Matching an antibody to a charged, loop-rich site

How does an antibody grip a surface where opposite charges sit side by side? This site, on the tRNA-binding domain of the phenylalanine-tRNA ligase beta subunit from Dehalococcoides mccartyi, consists largely of loops rich in polar residues. Burying such groups strips away their water, a cost the binder must repay.

Target sequence: KDKWPNVYVGQIMEVNRHPNADRLVLVKVDWGQGQETVVTGAPNCKAGDKVVFARTGAVLIDGHNGKEMVLKPAVLRGVESCGMVCSERELGLSDEHEGILILPADAPVGMLAS

Starting antibody Fv: VH: EVQLVESGGGLVQPGGSLRLSCAASGFTVSDHGMHWVRQAPGKGLEWVGWIRAGNGNKDYADSVKGRFTISADTSKNTAYLQMNSLRAEDTAVYYCAREDGELAYWGQGTLVTVSS VL: DIQMTQSPSSLSASVGDRVTITCRASQDILYYLAWYQQKPGKAPKLLISSASRLQSGVPSRFSGSGSGTDFTLTISSLQPEDFATYYCQQDISRPWTFGQGTKVEIK

The predicted pose of the binder on its target:
């Protein structure tokens, strides 16, 4: 039984400033079957990088309280976020959550992360 | 060094108008979100509104919408709060604040008293 | 509008005590919660951003926790200079809203 049905290897296509927030960015992620825009405050998002992308419905560890959560769409300071670019904490790999996890350059976009 | 200095507060009659200034130094006003927050005597904090002068975005609390206008003059590196149709409940210390994700930098505040 | 409710409204404590202040949001604000300290006659000072991120220069005795709707500010060992009013604030959506404040008095 797949416990991670909505978590994929993705690639950041572009990173743009949030129009309504100084410390947020809009990250366009290609996850293999399409593209989504994610709002994040992570400081290390860079176009071209391979990342762990969670779609809505994914079950993750909340990076701020350490508890399990189901990812939902959200409107963050007026811009819709549909997904998450994950840190190690959201994946249960460590306590690190100040930035997103960057995968090796050869990670295959669209593959389920595991 | 980031500094914000409010000015223009004072005593004004109900129905009157007043313009507050927030002179900024140590950064460029158009690069950031600039906020106004007020505090009535002995009461808590109330967000009034904000502007991001670089893209023209602004918004206001419902309690002041239609009466207050936030603007910025980039040549003077200053944000403004124009207050019209003032009411007794607008009596407060008015702070300007600069966003750094949250309201990280605040001025000293300027008192506005609306009274007959 | 998102309502923020703090508890307690005031408290008195001795130097060295552990102090806990809670803040509840009327809807899910994820981790978009800030804590401010305000001393009489002064502007508020940002202590904690993103529910738990301590601002530079803020003593490590201050900490924040929580996500969703329930949040806590903790002062692990109260000091004389911590006499102040503390406010929580959500910044996920405008209008930004503050809790009513918690006044901390030193015995």
């Amino acid at each position: 039984k797949d416990k991670w049905p909505n978590v994929y290897v993705g690639q950041i296509m572009e990173v743009n400033r949030h129009p309504n927030a100084d410390r947020l960015v809009l990250v366009k992620v290609d996850w293999g079957q399409g593209q989504e825009t994610v709002v994040t405050g992570a400081p290390n998002c860079k176009a071209g990088d391979k990342v762990v992308f969670a779609r809505t419905g994914a079950v993750l560890i909340d990076g701020h309280n350490g508890k399990e959560m189901v990812l939902k769409p959200a409107v963050l300071r007026g811009v819709e976020s549909c997904g998450m670019v994950c840190s190690e904490r959201e994946l249960g790999l460590s306590d690190e959550h100040e930035g997103i996890l960057i995968l090796p350059a050869d990670a295959p976009v669209g593959m389920l992360a595991s | 060094e980031v500094q914000l200095v409010e000015s223009g507060g004072g005593l004004v009659q109900p129905g009157g108008s007043l313009r507050l200034s927030c002179a900024a130094s140590g950064f460029t006003v158009s690069d950031h979100g600039m906020h106004w927050v007020r505090q009535a005597p002995g009461k808590g904090l109330e967000w009034v509104g904000w502007i991001r002068a670089g893209n023209g975005n602004k918004d206001y609390a419902d309690s002041v919408k239609g009466r207050f206008t936030i603007s910025a003059d980039t040549s003077k590196n200053t944000a403004y709060l124009q207050m019209n149709s003032l009411r007794a409940e607008d009596t407060a210390v008015y702070y300007c604040a600069r966003e750094d994700g949250e309201l990280a930098y605040w001025g000293q505040g300027t008192l506005v008293t609306v009274s007959s | 509008d998102i309502q923020m409710t703090q508890s307690p409204s005031s408290l008195s404590a001795s130097v060295g005590d552990r102090v806990t202040i809670t803040c509840r949001a009327s809807q899910d604000i994820l981790y978009y919660l800030a804590w401010y300290q305000q001393k009489p006659g002064k502007a508020p000072k940002l202590l904690i951003s993103s529910a738990s991120r301590l601002q530079s220069g803020v003593p490590s005795r201050f900490s924040g926790s929580g996500s969703g709707t329930d949040f806590t500010l903790t002062i692990s060992s109260l000091q004389p200079e911590d006499f102040a009013t503390y406010y929580c604030q959500q910044d996920i959506s405008r209008p930004w809203t503050f809790g009513q404040g918690t006044k901390v008095e030193i015995k």

Numbering is sequential along each chain. Antibody residues are labelled heavy or light, and the template is the best design so far. All structures and binding effects here are computed, not measured, and may be mistaken.

1. Q: Should heavy R52F be considered a downgrade from the template? A: Yes, a large predicted downgrade. In CDR-H2, the arginine forms a salt bridge with target D22, hydrogen-bonds to the target P19 backbone and rests against target A21, though it lies near the like-charged target R17. The variant cannot be placed reliably, but phenylalanine can supply neither polar bond, which probably outweighs any relief from repulsion.

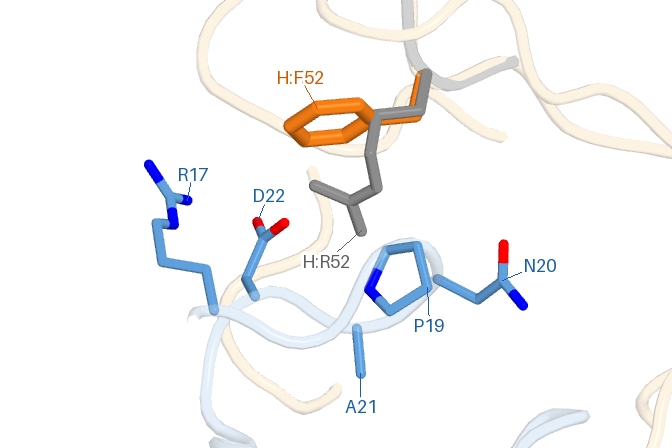
Heavy R52F overlaid on the template's pose, with the old side chain gray, the new one orange and target R17, P19, A21 and D22 blue. Only one of the repeated predictions is pictured each time, with dashes for its possible hydrogen bonds; the text goes by what most predictions agree on, which may be fewer bonds.

2. Q: Which binds more strongly, the template or a variant with light Y31N and light I92F? A: The template, by a wide predicted margin. Light Y31 in CDR-L1 lies against target H64, while light I92 in CDR-L3 meets target L76 and pairs backbones with target R77. Asparagine may cover too little and phenylalanine may crowd its neighbours, but no dependable structure emerges to test either idea.

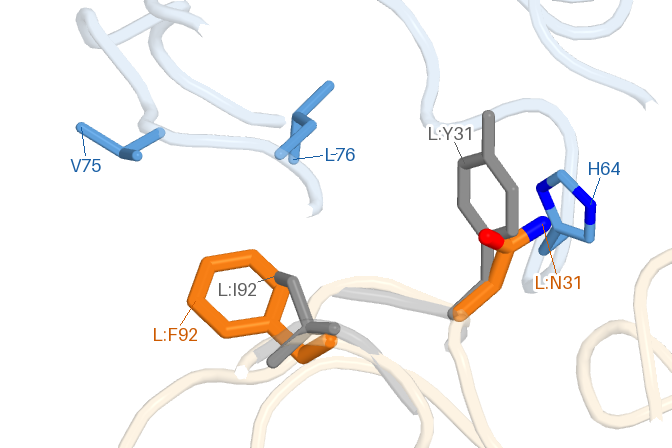
Light Y31N and I92F overlaid on the template's pose, near target H64, V75 and L76.

3. Q: How should heavy N55W with light S50T rank against the template? A: Below it in predicted binding. Heavy N55 in CDR-H2 hydrogen-bonds to the target P19 backbone, whereas light S50 in CDR-L2 only grazes target H64. Replacing a compact amide with a bulky ring is a plausible cause, although the new arrangement is uncertain and the threonine may contribute.

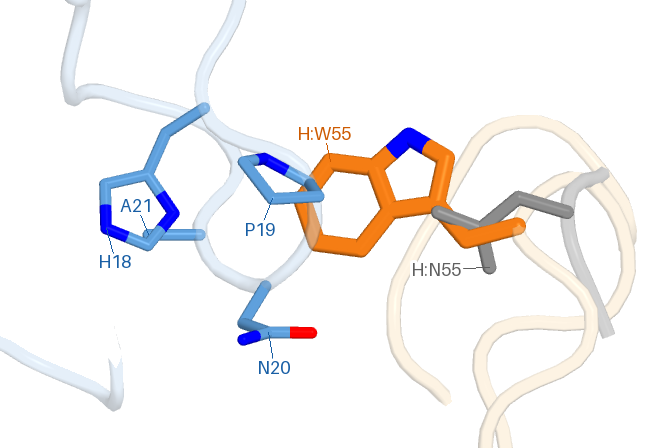
Heavy N55W overlaid on the template's pose, beside target H18 through A21.

4. Q: What do heavy N57R and light Y31F do to binding strength? A: It is predicted to decrease. Heavy N57 in CDR-H2 hydrogen-bonds to both target N20 and the target P19 backbone, a spacing that the longer arginine may overshoot. Light position 31 keeps the ring that met target H64 but loses its hydroxyl. The new contacts are unresolved.

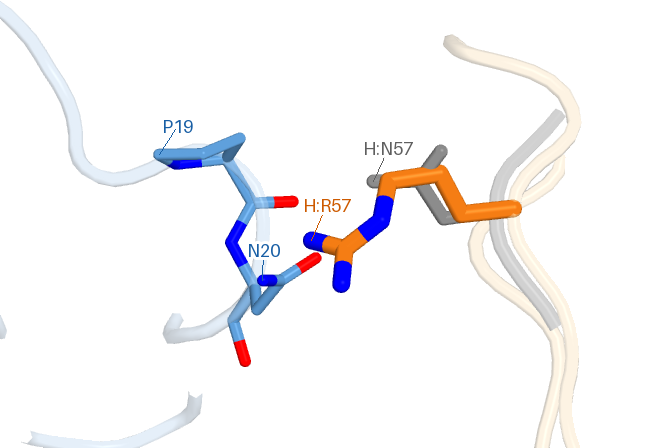
Heavy R57 from the N57R mutation overlaid on the template's pose, beside target P19 and N20.

5. Q: Do heavy R52N and light Y31H weaken binding? A: Yes, severely, according to the prediction. No trustworthy placement emerges. Asparagine, like phenylalanine earlier, lacks the charge and reach with which heavy R52 spans target P19 and D22, suggesting that polarity alone is insufficient. Swapping the ring that faces target H64 could add to the loss.

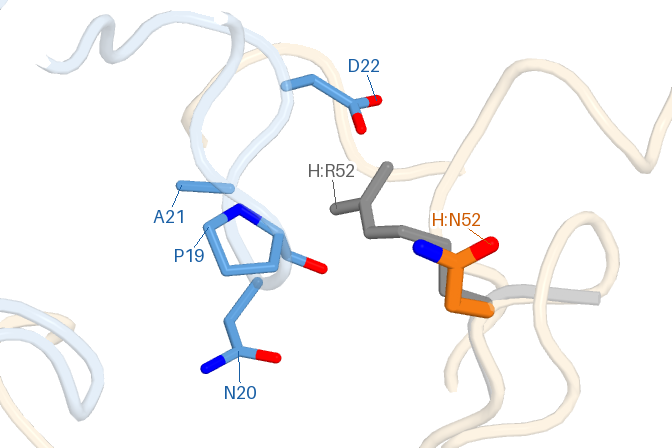
Heavy R52N overlaid on the template's pose, beside target P19 through D22.

6. Q: True or false: with heavy E99Q and light Y32F, the antibody binds less well than the template? A: True, it is expected to bind far less well. Heavy E99 in CDR-H3 pairs with target R77 and hydrogen-bonds to the target D22 backbone, despite that residue's like charge. Glutamine cannot keep the salt bridge, while light position 32, against target L76, loses a hydroxyl. Either could matter, and the variant's geometry is uncertain.

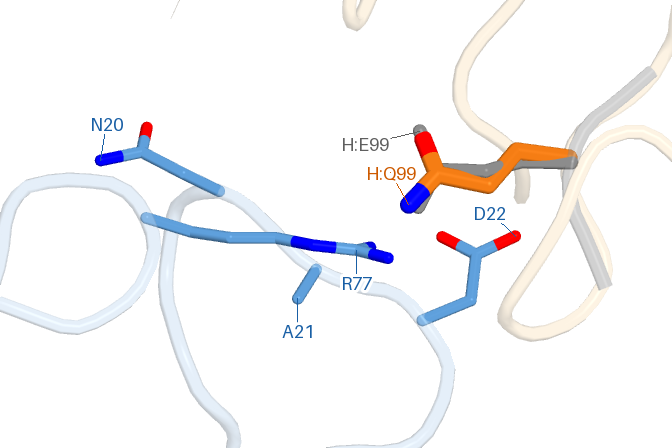
Heavy E99Q overlaid on the template's pose, near target D22 and R77.

7. Q: Is the variant with light S52D and light W96F a downgrade? A: No, it is a predicted upgrade and becomes the template. In CDR-L3, phenylalanine presses against target R77 as tryptophan did. In CDR-L2, aspartate brushes target G63 as well as target H64, and light Y32 gains contact with target L24. The smaller ring may let the loops settle, but these modest shifts do not clearly explain the gain.

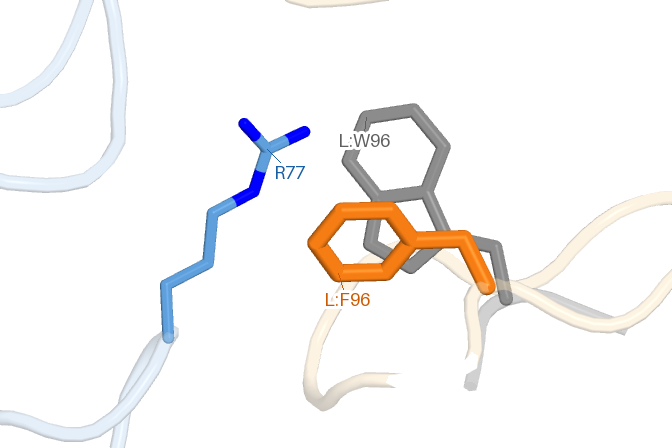
Light W96F beside target R77.

8. Q: Which binds more strongly, heavy G54D or the template? A: The variant is predicted to be stronger and is carried forward. This CDR-H2 glycine has no lasting target contact, whereas aspartate forms a salt bridge with target R17. Heavy R52 loses its bridge to target D22, but the trade appears worthwhile, perhaps because the acid also eases repulsion between heavy R52 and target R17.

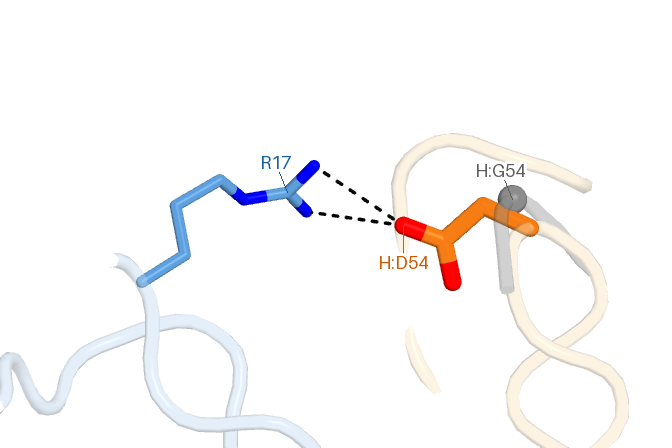
Heavy G54D beside target R17.

9. Q: Where does heavy N55I with light Y31S rank? A: Below the template in modelled binding. Isoleucine touches target P19 but gives up the hydrogen bond to its backbone, as does heavy R52, which regains its bridge to target D22. Serine keeps contact with target H64, and both it and light D52 hydrogen-bond there. These gains apparently cannot repay the lost backbone bonds, the lost aromatic ring, or both.

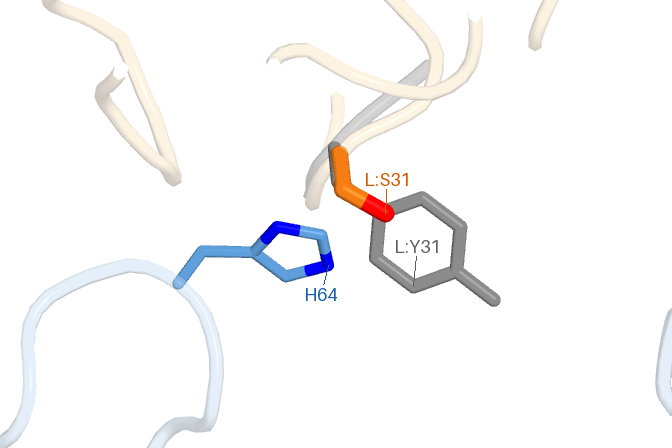
Light Y31S beside target H64.

10. Q: What is the impact of heavy N57V and light S50T? A: Computed binding strength decreases. Valine merely skims target N20, dropping the hydrogen bonds to that residue and to the target P19 backbone. Light position 50 loses the backbone hydrogen bond it makes to target H64 in the current template. Heavy R52 trades its bond to the target H18 backbone for contacts with target N20 and D22. The thinner hydrogen-bond network is a likely cause.

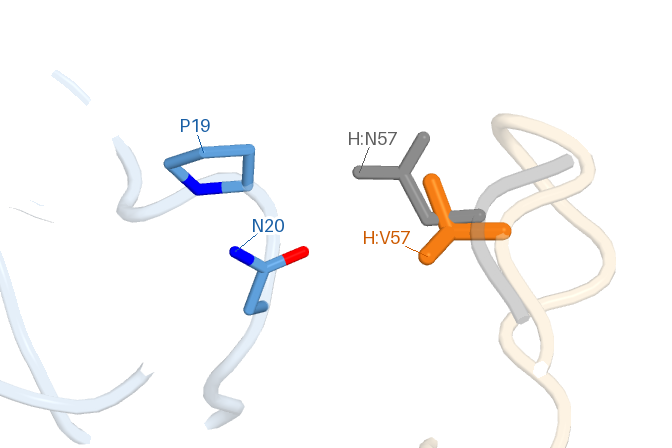
Heavy N57V beside target P19 and N20.

11. Q: Do heavy D100N and light D91L weaken binding? A: Yes, they are predicted to. In the template, heavy D100 in CDR-H3 forms a salt bridge with target R23, and light D91 in CDR-L3 holds target R77 through charge, packing and a backbone hydrogen bond. Asparagine finds no stable partner, leucine only brushes target R23, and light S67 loses its hydrogen bond to target D62. Removing acids beside these arginines probably explains the decline.

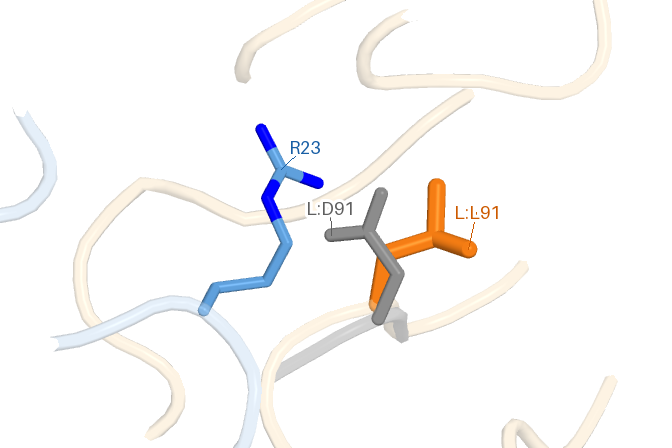
Light D91L near target R23, with the template overlaid on the variant's pose.

12. Q: True or false: heavy G101E binds less well than the template? A: False, predicted binding is about the same, and the template stays. This CDR-H3 position exchanges a backbone hydrogen bond to target R77 for packing against target R23, and the two may cancel. No salt bridge appears, so placing an acid near an arginine does not guarantee one.

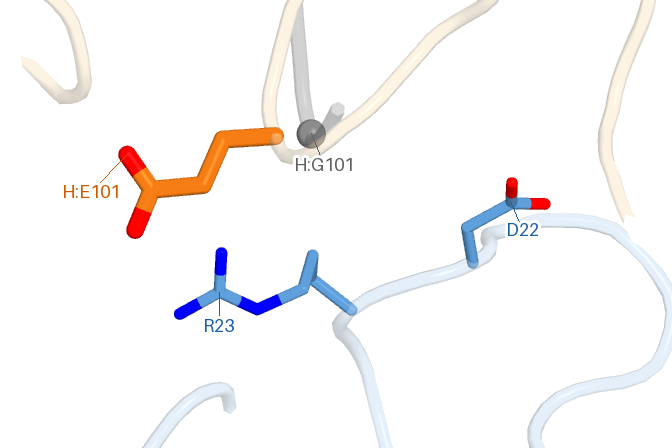
Heavy G101E beside target D22 and R23.

13. Q: Should light S50K with light P95H count as a downgrade? A: No, the pair is a modelled upgrade and joins the template. Lysine keeps serine's backbone hydrogen bond to target H64, and neither residue at light position 95 steadily touches the target. Neighbouring light R94, however, now lies against target N20, R77 and G78. Removing proline may free CDR-L3 to shift, though neither mutation is tested alone.

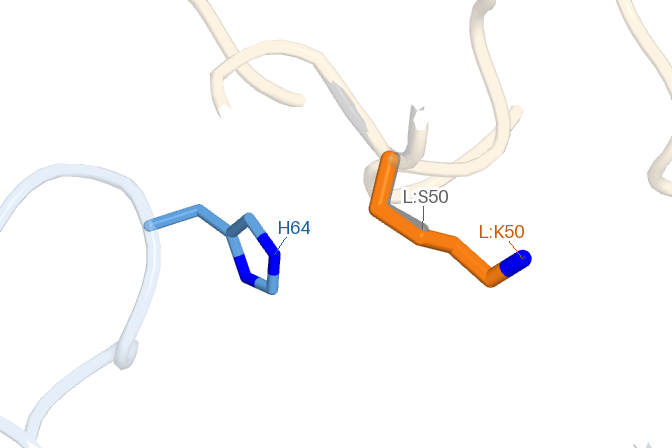
Light S50K beside target H64.

14. Q: Which binds more strongly, the template or light I92V with light F96P? A: The prediction favors the template. Valine keeps the backbone pairing with target R77 but no longer reaches target L76, and proline loses the aromatic contact with target R77. Heavy G101 also releases target R77, light R94 leaves target N20, and heavy R52 shifts from target H18 toward target N20 and D22. A looser grip on the target's arginine-bearing loop seems responsible.

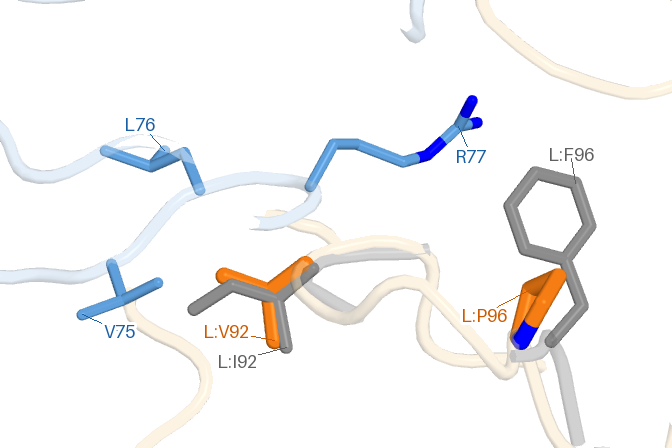
Light I92V and F96P near target V75, L76 and R77.

15. Q: How should light Y32F with light I92D be ranked? A: Far below the template in predicted binding. Phenylalanine still meets target L76, while aspartate keeps the backbone bond to target R77 but loses contact with that leucine. A charge beside a nonpolar side chain is probably costly. Still, both variants containing light Y32F fall sharply, so the hydroxyl may matter too.

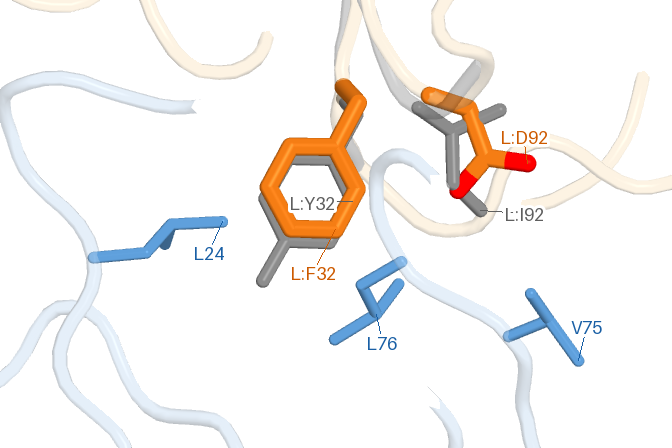
Light I92D and Y32F near target L24, V75 and L76.

The best design is variant 13, which carries heavy G54D and light S50K, S52D, P95H and W96F. It is predicted to bind far better than the start.

Final sequence: VH: EVQLVESGGGLVQPGGSLRLSCAASGFTVSDHGMHWVRQAPGKGLEWVGWIRADNGNKDYADSVKGRFTISADTSKNTAYLQMNSLRAEDTAVYYCAREDGELAYWGQGTLVTVSS VL: DIQMTQSPSSLSASVGDRVTITCRASQDILYYLAWYQQKPGKAPKLLISKADRLQSGVPSRFSGSGSGTDFTLTISSLQPEDFATYYCQQDISRHFTFGQGTKVEIK

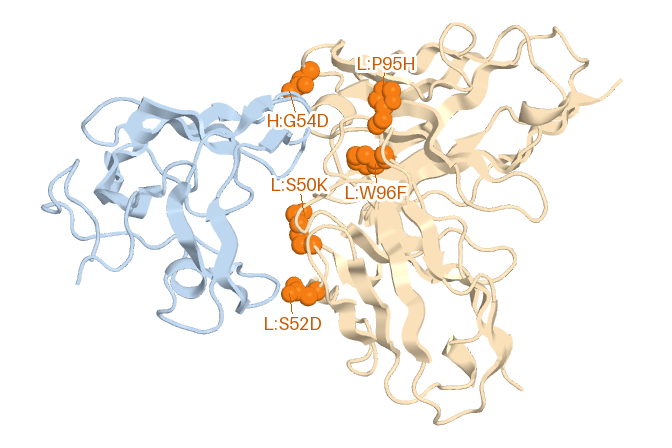
The final complex, with the target pale blue, the antibody pale orange and side chains that differ from the start as orange spheres.

What does this target want? Along target R17 to D22, the predictions favor aspartate at heavy 54 and arginine at heavy 52, each supported by a single mutation. The other preferences rest on paired mutations and are less certain. Asparagines at heavy 55 and 57 suit the exposed backbone of target P19, and acids at heavy 99, heavy 100 and light 91 complement target R77 and R23.

Elsewhere on the light chain, the predictions favor tyrosine at 31 against target H64, tyrosine at 32 and isoleucine at 92 against target L76, and arginine at 94 and phenylalanine at 96 against target R77. They argue against neutralizing the paired acids, replacing the CDR-H2 asparagines with bulky or greasy side chains, and thinning the packing around target L76 and R77.